# Variants of a minibinder against a DUF3630 protein

The target was a DUF3630 domain-containing protein.

Target sequence: MEIQISETSDWQLFAAIAETLEHGLNGEWAVKADGLDQRYWDLLVEGQTLTLHLEHYLGISLLMPGQGESLEGLSDLGLRAYRLVVPFVR

Starting binder sequence: MTARELIEIYEEAVREIFSDEEIAEAYLRILEHSVRKWREAARENPEKWIRKFSERERLFADMLAAGINPDLSYLALLRVLIGKAIAQEIKREQ

This is the structural model for those sequences.
Amino acid sequence: MEIQISETSDWQLFAAIAETLEHGLNGEWAVKADGLDQRYWDLLVEGQTLTLHLEHYLGISLLMPGQGESLEGLSDLGLRAYRLVVPFVR
Amino acid sequence: MTARELIEIYEEAVREIFSDEEIAEAYLRILEHSVRKWREAARENPEKWIRKFSERERLFADMLAAGINPDLSYLALLRVLIGKAIAQEIKREQ
Repeated sequence: MEIQISETSDWQLFAAIAETLEHGLNGEWAVKADGLDQRYWDLLVEGQTLTLHLEHYLGISLLMPGQGESLEGLSDLGLRAYRLVVPFVR
Repeated sequence: MTARELIEIYEEAVREIFSDEEIAEAYLRILEHSVRKWREAARENPEKWIRKFSERERLFADMLAAGINPDLSYLALLRVLIGKAIAQEIKREQ
């Protein structure tokens, strides 16, 4: 599942979301694949990977592989991550 | 060049730039994700997206020519060229 958080590529907002996810989920950043027009950070949480993605052209999103495509299909981890990022949406 | 040909060039460049395979694979996964989103966005308004990518193409081409972060500038330029090629191809199909 992918959660669109912002349509703007705000690097300070990305950092705030990343800090909130790391501390709120007690996660560990495994991979940080940065470019001039994107950031792709993998957060390890309870044996699972969540990805925070900033893409200059389309903004910031949270990727939750292996989750359903709707809020109803989220695991406990997925729901907790969703609740942590919702305050940053719009 | 086609979006496919540019993607192949990007994949080769990533593997040459990053010796750590886990890091290289992350850049390739992010490109696949970006391409999918760019195709969706460009279907709604390909001319808008050609313009957006063209503006950034000039920036990264200038940075590369100036030797500023050359590996990252090259990868960013290739990503922009891929996005532009996708939008151009979608425009021709409509």

Every structure and outcome here was predicted by a computer model that scores the interface, and none was measured.

## K37L, F53A and R79Q

The first mutant, K37L with F53A and R79Q, was far inferior by the score to the starting binder, which remained the parent sequence. Binder K37 had formed a salt bridge with target E2, F53 had rested on target Y57, and R79 had paired with target D37 and E55. The mutant could not be placed reliably, perhaps because it lacked two positive charges that had faced acidic residues.

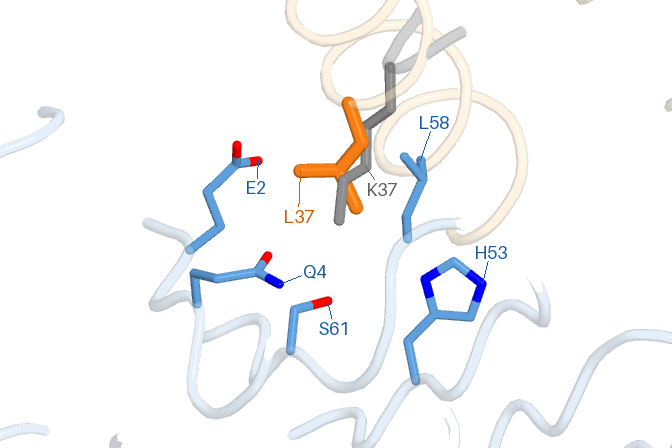
K37L near target E2 and L58, with the old side chain in gray, the new one in orange and target residues in blue. Dashes in these pictures mark polar contacts in a single prediction; the text counts only contacts that most of the models share.

## A41S and F60M

Computed binding went down with A41S and F60M. Binder position 41 only grazed target L58, as alanine or as serine. The ring of F60 had covered target loop residues L36 and D37, whereas methionine found no lasting contact, and some packing elsewhere disappeared too. That made the missing ring the likelier cause.

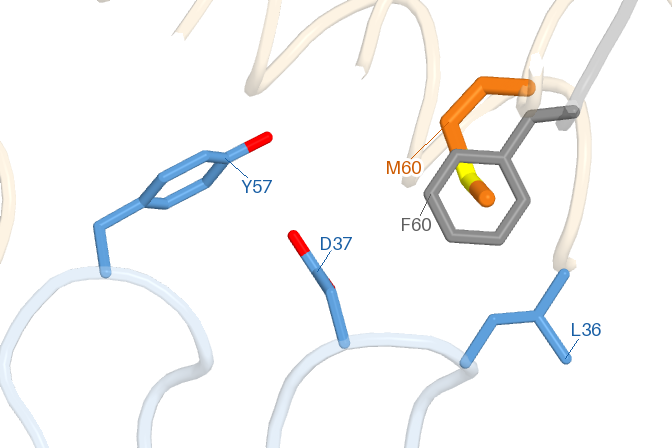
F60M beside target L36, D37 and Y57.

## K37R and F53L

K37R with F53L was predicted to be harmless, but offered no advantage and was not kept. Arginine preserved the salt bridge to target E2 and added hydrogen bonds to target Q4 and the L58 backbone. Leucine still lay against target Y57, while target E55 exchanged a hydrogen bond from binder W38 for one from S34. Conserving the charge and the hydrophobic contact apparently sufficed.

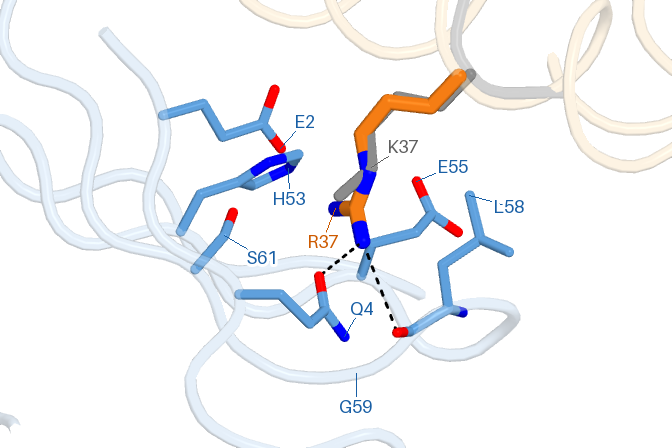
K37R among target E2, Q4, E55 and L58.

## I30E and S73Y

I30E and S73Y were predicted to destabilize the complex severely. Binder I30 had nestled against target Q38, Y40 and H53, while S73 had just brushed target L36. No dependable arrangement emerged for the mutant. Burying a carboxylate where isoleucine had been could be costly, though the bulky tyrosine might also have interfered.

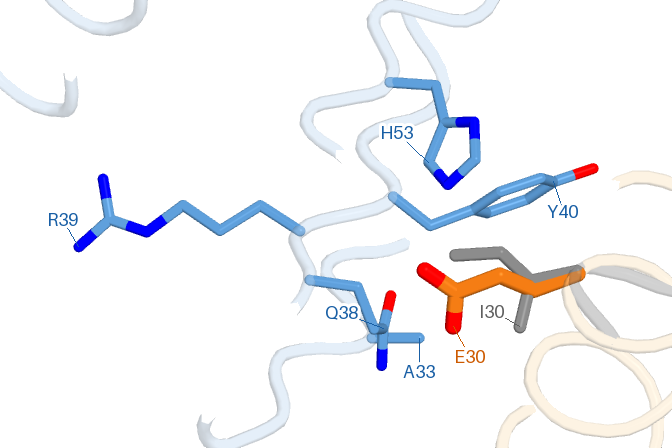
I30E laid onto the parent's pose, with target Q38, Y40 and H53.

## W38R and S73M

The pair W38R and S73M was expected to hurt badly. Binder W38 had done two jobs, donating a hydrogen bond to target E55 and packing against target E55, Y57 and L58. Arginine can pair with glutamate but lacks the broad indole surface. With the mutant's placement uncertain, that loss could not be separated from the larger side chain at 73.

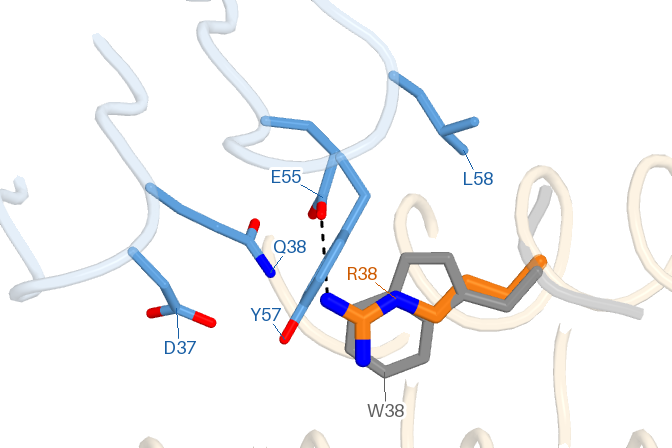
W38R facing target E55, Y57 and L58.

## W49I and S73Y

Combining W49I with S73Y gave a mutant inferior by the score. W49, on the binder's third helix, had leaned on target Y57 and L58, and the shorter isoleucine may not have reached them. However, the model settled on no trustworthy structure, and tyrosine at 73 had already appeared in a poorer mutant.

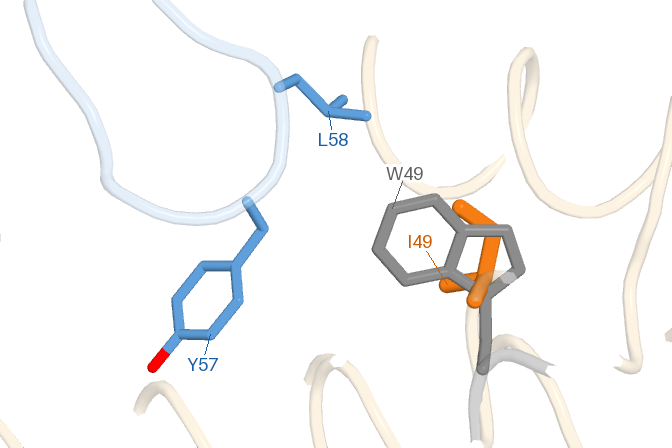
W49I next to target Y57 and L58.

## K37A and F60L

K37A together with F60L was predicted to be harmful. Alanine removed the charge that had met target E2 and the chain that had lain along target L58. Leucine replaced the flat ring over target L36 and D37. Either loss was a plausible cause, and the predicted complex was too uncertain to distinguish them.

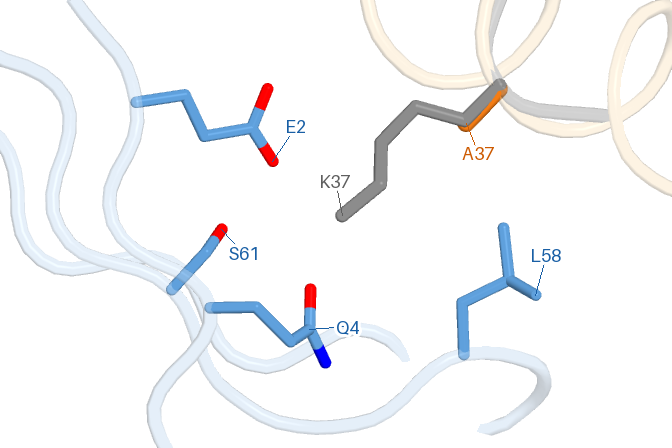
K37A superimposed on the parent's pose, near target E2, Q4 and L58.

## A26M, H33F and F60Y

With A26M, H33F and F60Y, computed binding fell. Methionine reached target V31, Y40 and D42, phenylalanine kept target H53 and L63 while adding E2, and tyrosine stayed on target L36 and D37. Elsewhere, binder R79 lost its salt bridge to target E55, and Y27 its packing on target D34. The added surface may have come at the expense of existing interactions.

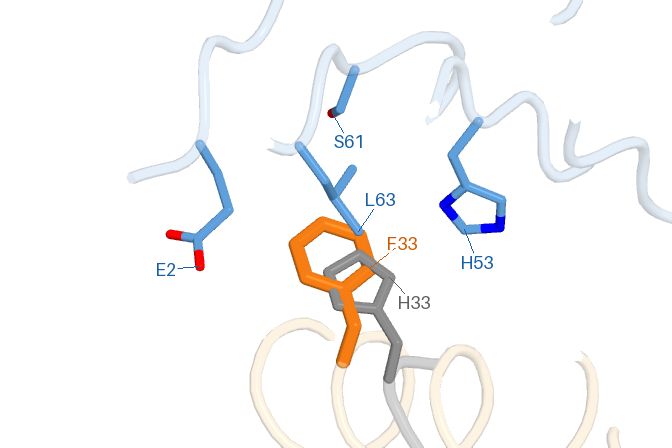
H33F with target E2, H53 and L63.

## E22N, M63V and S73R

The mutant carrying E22N, M63V and S73R was expected to hurt binding. Asparagine largely withdrew from target V31, valine lost methionine's hold on target L36, and arginine hardly reached that leucine. Binder I68 replaced L72 against target L36, and R79 lost its salt bridge to target D37. A poorer fit around this target loop seemed a reasonable explanation.

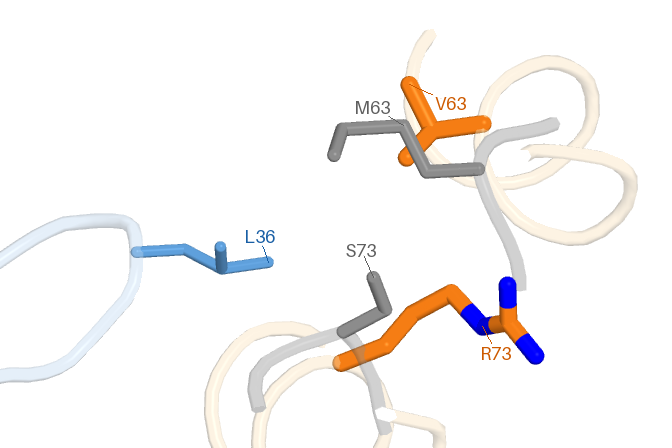
S73R and M63V around target L36.

## E22D, K37A and L72I

E22D, K37A and L72I were together predicted to destabilize the complex. The original binder residues had contacted target V31, E2 with L58, and L36, respectively, but the mutant's contacts could not be assigned with confidence. Every mutant so far without a positive charge at 37 had fared worse, although always alongside other mutations.

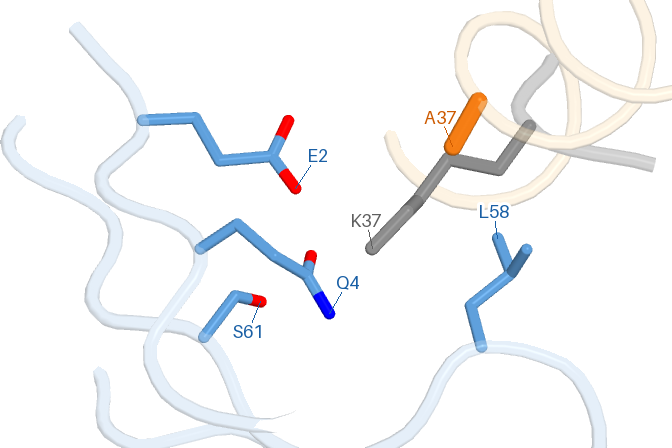
K37A opposite target E2, Q4, L58 and S61.

## R56G and V80A

Computed binding went up sharply with R56G and V80A, and this mutant became the parent sequence. Binder R56 had pressed against target H56 and Y57. Glycine only skimmed Y57, as did either residue at 80. Binder F60 now reached target H56 and A76 met target D37, although packing on target D34, H53 and E55 thinned. Removing bulk may have let the helices settle against the target's loops, but neither mutation was tested alone.

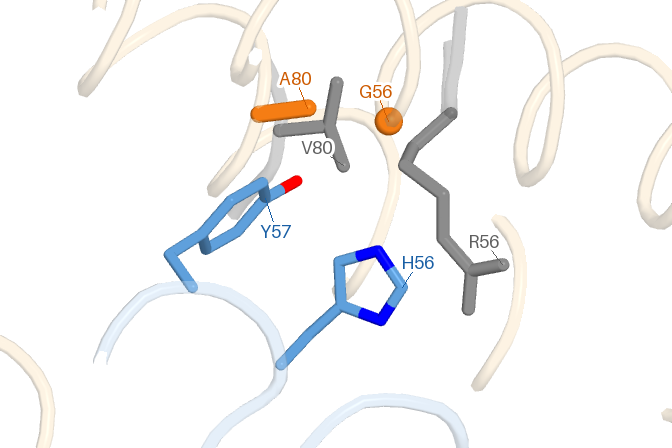
R56G and V80A beside target H56 and Y57.

## F60W and L72I

F60W and L72I left computed binding about level with the new parent sequence and were not retained. Tryptophan kept the contacts with target L36, D37 and H56 and added a hydrogen bond to target Y57. Isoleucine touched target G35 as well as L36. There seemed to be room for a larger ring at 60, with no evident reward.

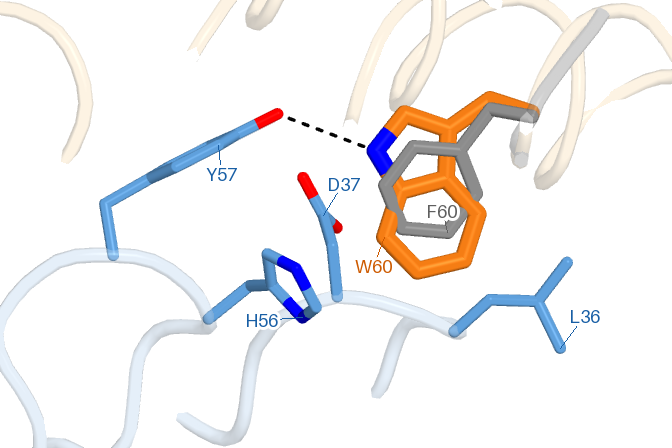
F60W among target L36, D37, H56 and Y57.

## I30Y and K37Y

The two tyrosines of I30Y and K37Y made a mutant markedly inferior by the score. Binder Y30 gained target A33 and a hydrogen bond to the target Y40 backbone, but left target H53. Y37 traded the salt bridge with target E2 for a hydrogen bond and lost target L58. The new bonds apparently could not offset the missing charge or the added bulk.

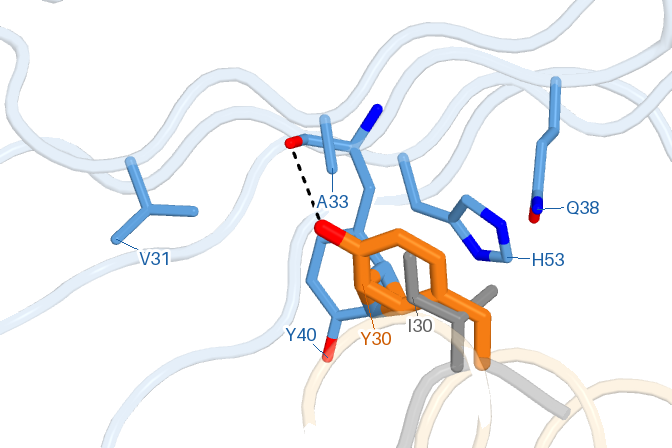
I30Y near target A33, Y40 and H53.

## I30A, A41K and L59K

I30A, A41K and L59K were predicted to be very helpful, and all three joined R56G and V80A in the parent sequence. Alanine kept target Y40 while giving up H53. The long chain of K41 lay on target L58, which alanine had scarcely reached, and K59 stayed at the fringe of target H56.

Binder Y27, R29 and H33 also gained packing on target D34, Y40 and E2, respectively. A smaller residue at 30 may have seated the second helix more snugly on the target's strands, though the credit belonged to the set.

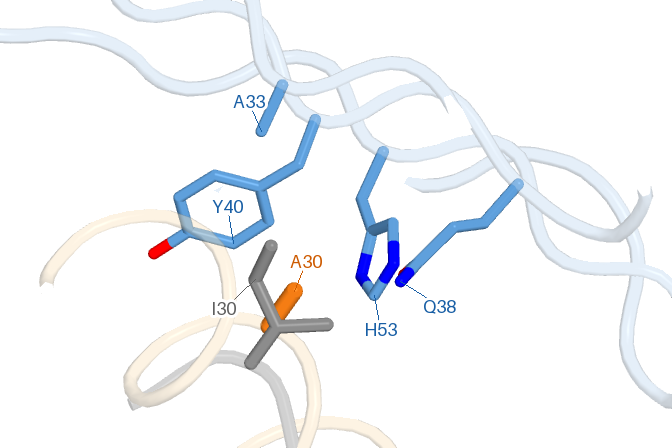
I30A with target A33, Q38, Y40 and H53.

## Y27W, K37R and M63A

Against this parent sequence, Y27W, K37R and M63A were expected neither to help nor to hurt, and were left out. Tryptophan extended over target G35 but gave up tyrosine's hydrogen bond to the target D34 backbone. Arginine maintained the salt bridge to target E2 and added a hydrogen bond to target S61. Alanine lost target L36, suggesting that the M63 contact was dispensable or was compensated.

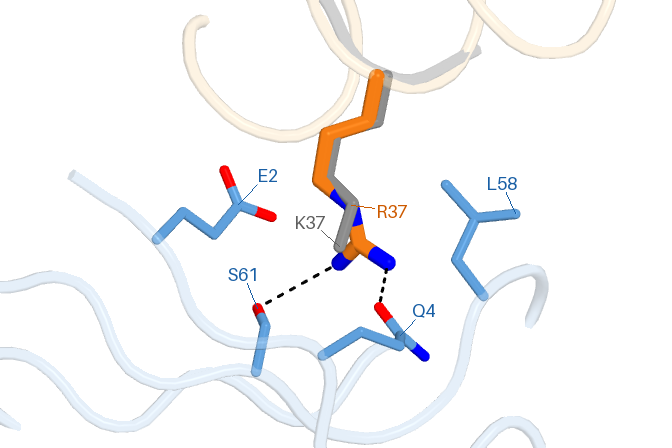
K37R facing target E2, Q4, L58 and S61.

## R29W and F53D

R29W and F53D sent computed binding steeply down. Binder R29 had lain on target Y40 and formed a salt bridge with target D42, while F53 had contacted target Y57. The mutant had no reliable binding mode. Tryptophan could not supply the ion pair, and aspartate probably suited the aromatic neighbor much less than phenylalanine or leucine had.

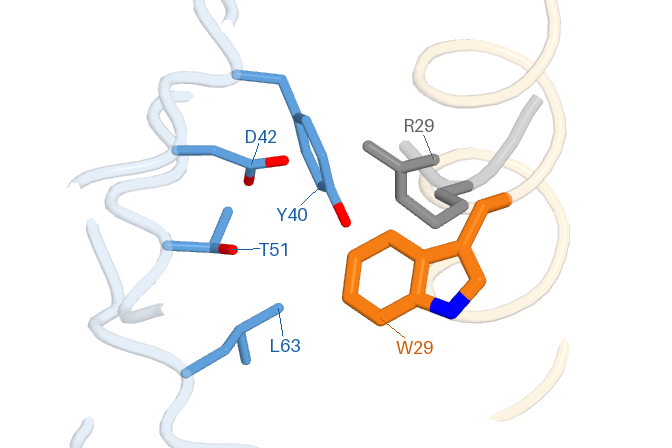
R29W overlaid on the parent's pose, beside target Y40 and D42.

## A26L, K52T and A76L

A26L, K52T and A76L were predicted to be harmful as a group. Yet each made new contacts: L26 with target V31, A33, Y40 and D42, T52 with target Y57, and L76 with target L36 and Q38 in place of D37. Meanwhile, binder H33 lost its hydrogen bond to target H53, and Y27 and R29 lost packing on target D34 and Y40. As with A26M, filling space may have displaced useful neighbors.

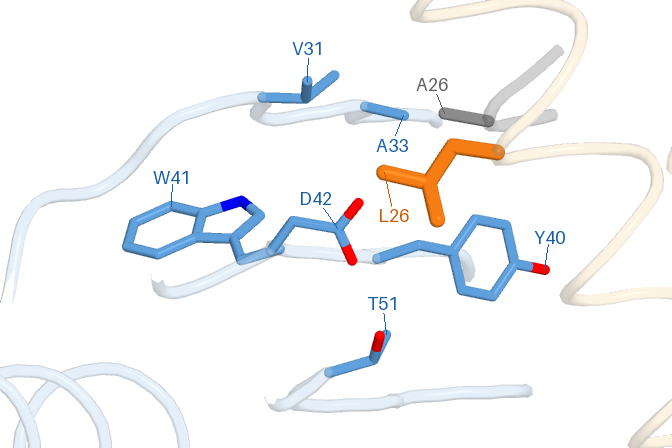
A26L among target V31, A33, Y40 and D42.

## I23Q, K41I and K59Q

I23Q, K41I and K59Q were predicted to be harmless, and the parent sequence stayed as it was. Binder position 23 remained at the margin of target V31 and K32, and 59 at that of target H56. Isoleucine contacted target L58 as lysine had, which suggested that the charges at 41 and 59 were not essential.

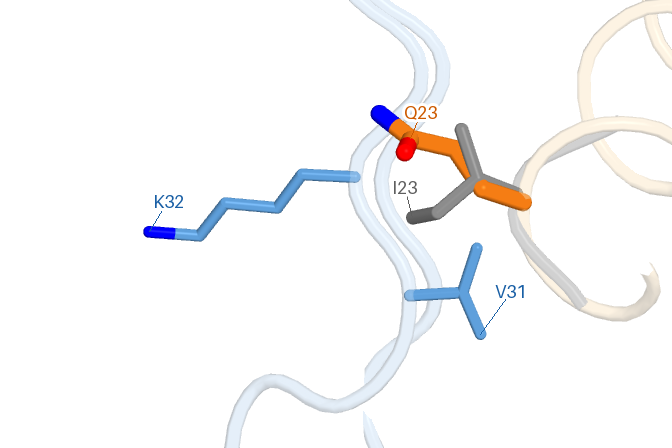
I23Q next to target V31 and K32.

## The resulting binder and what the predictions favored

The best design overall carried I30A, A41K, R56G, L59K and V80A, and was far superior to the starting binder by the score.

Final binder sequence: MTARELIEIYEEAVREIFSDEEIAEAYLRALEHSVRKWREKARENPEKWIRKFSEGERKFADMLAAGINPDLSYLALLRALIGKAIAQEIKREQ

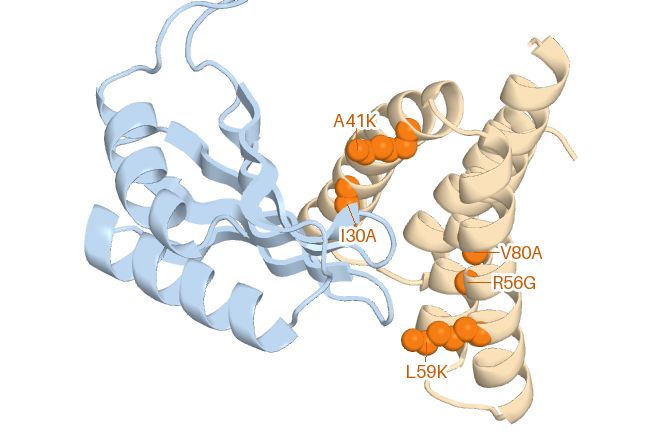
The whole final complex, with the target in pale blue, the binder in pale orange and side chains that differ from the start as orange spheres.

Because mutations always came in groups, the preferences at single positions remained inferences. The predictions favored positive binder residues opposite the target's acids: lysine or arginine at 37 for E2, R29 for D42, and R79 for D37 and E55.

They also favored hydrophobic cover for two target patches. Around target Y57 and L58, this came from binder W38, W49, phenylalanine or leucine at 53, and a side chain at 41 long enough to reach. Around target L36 and D37, it came from phenylalanine or tryptophan at 60, supported by leucine or isoleucine at 72. Along the target's strands, binder Y27 and H33 supplied both packing and hydrogen bonds.

Between these anchors, the favored design had small residues at 26, 30, 56, 73, 76 and 80. The predictions argued against bulk at 26 or 73, tyrosine at 30, acids at 30 or 53, and a neutral residue at 37. Extra contacts were no guarantee of better computed binding, especially when existing salt bridges and packing were lost along the way.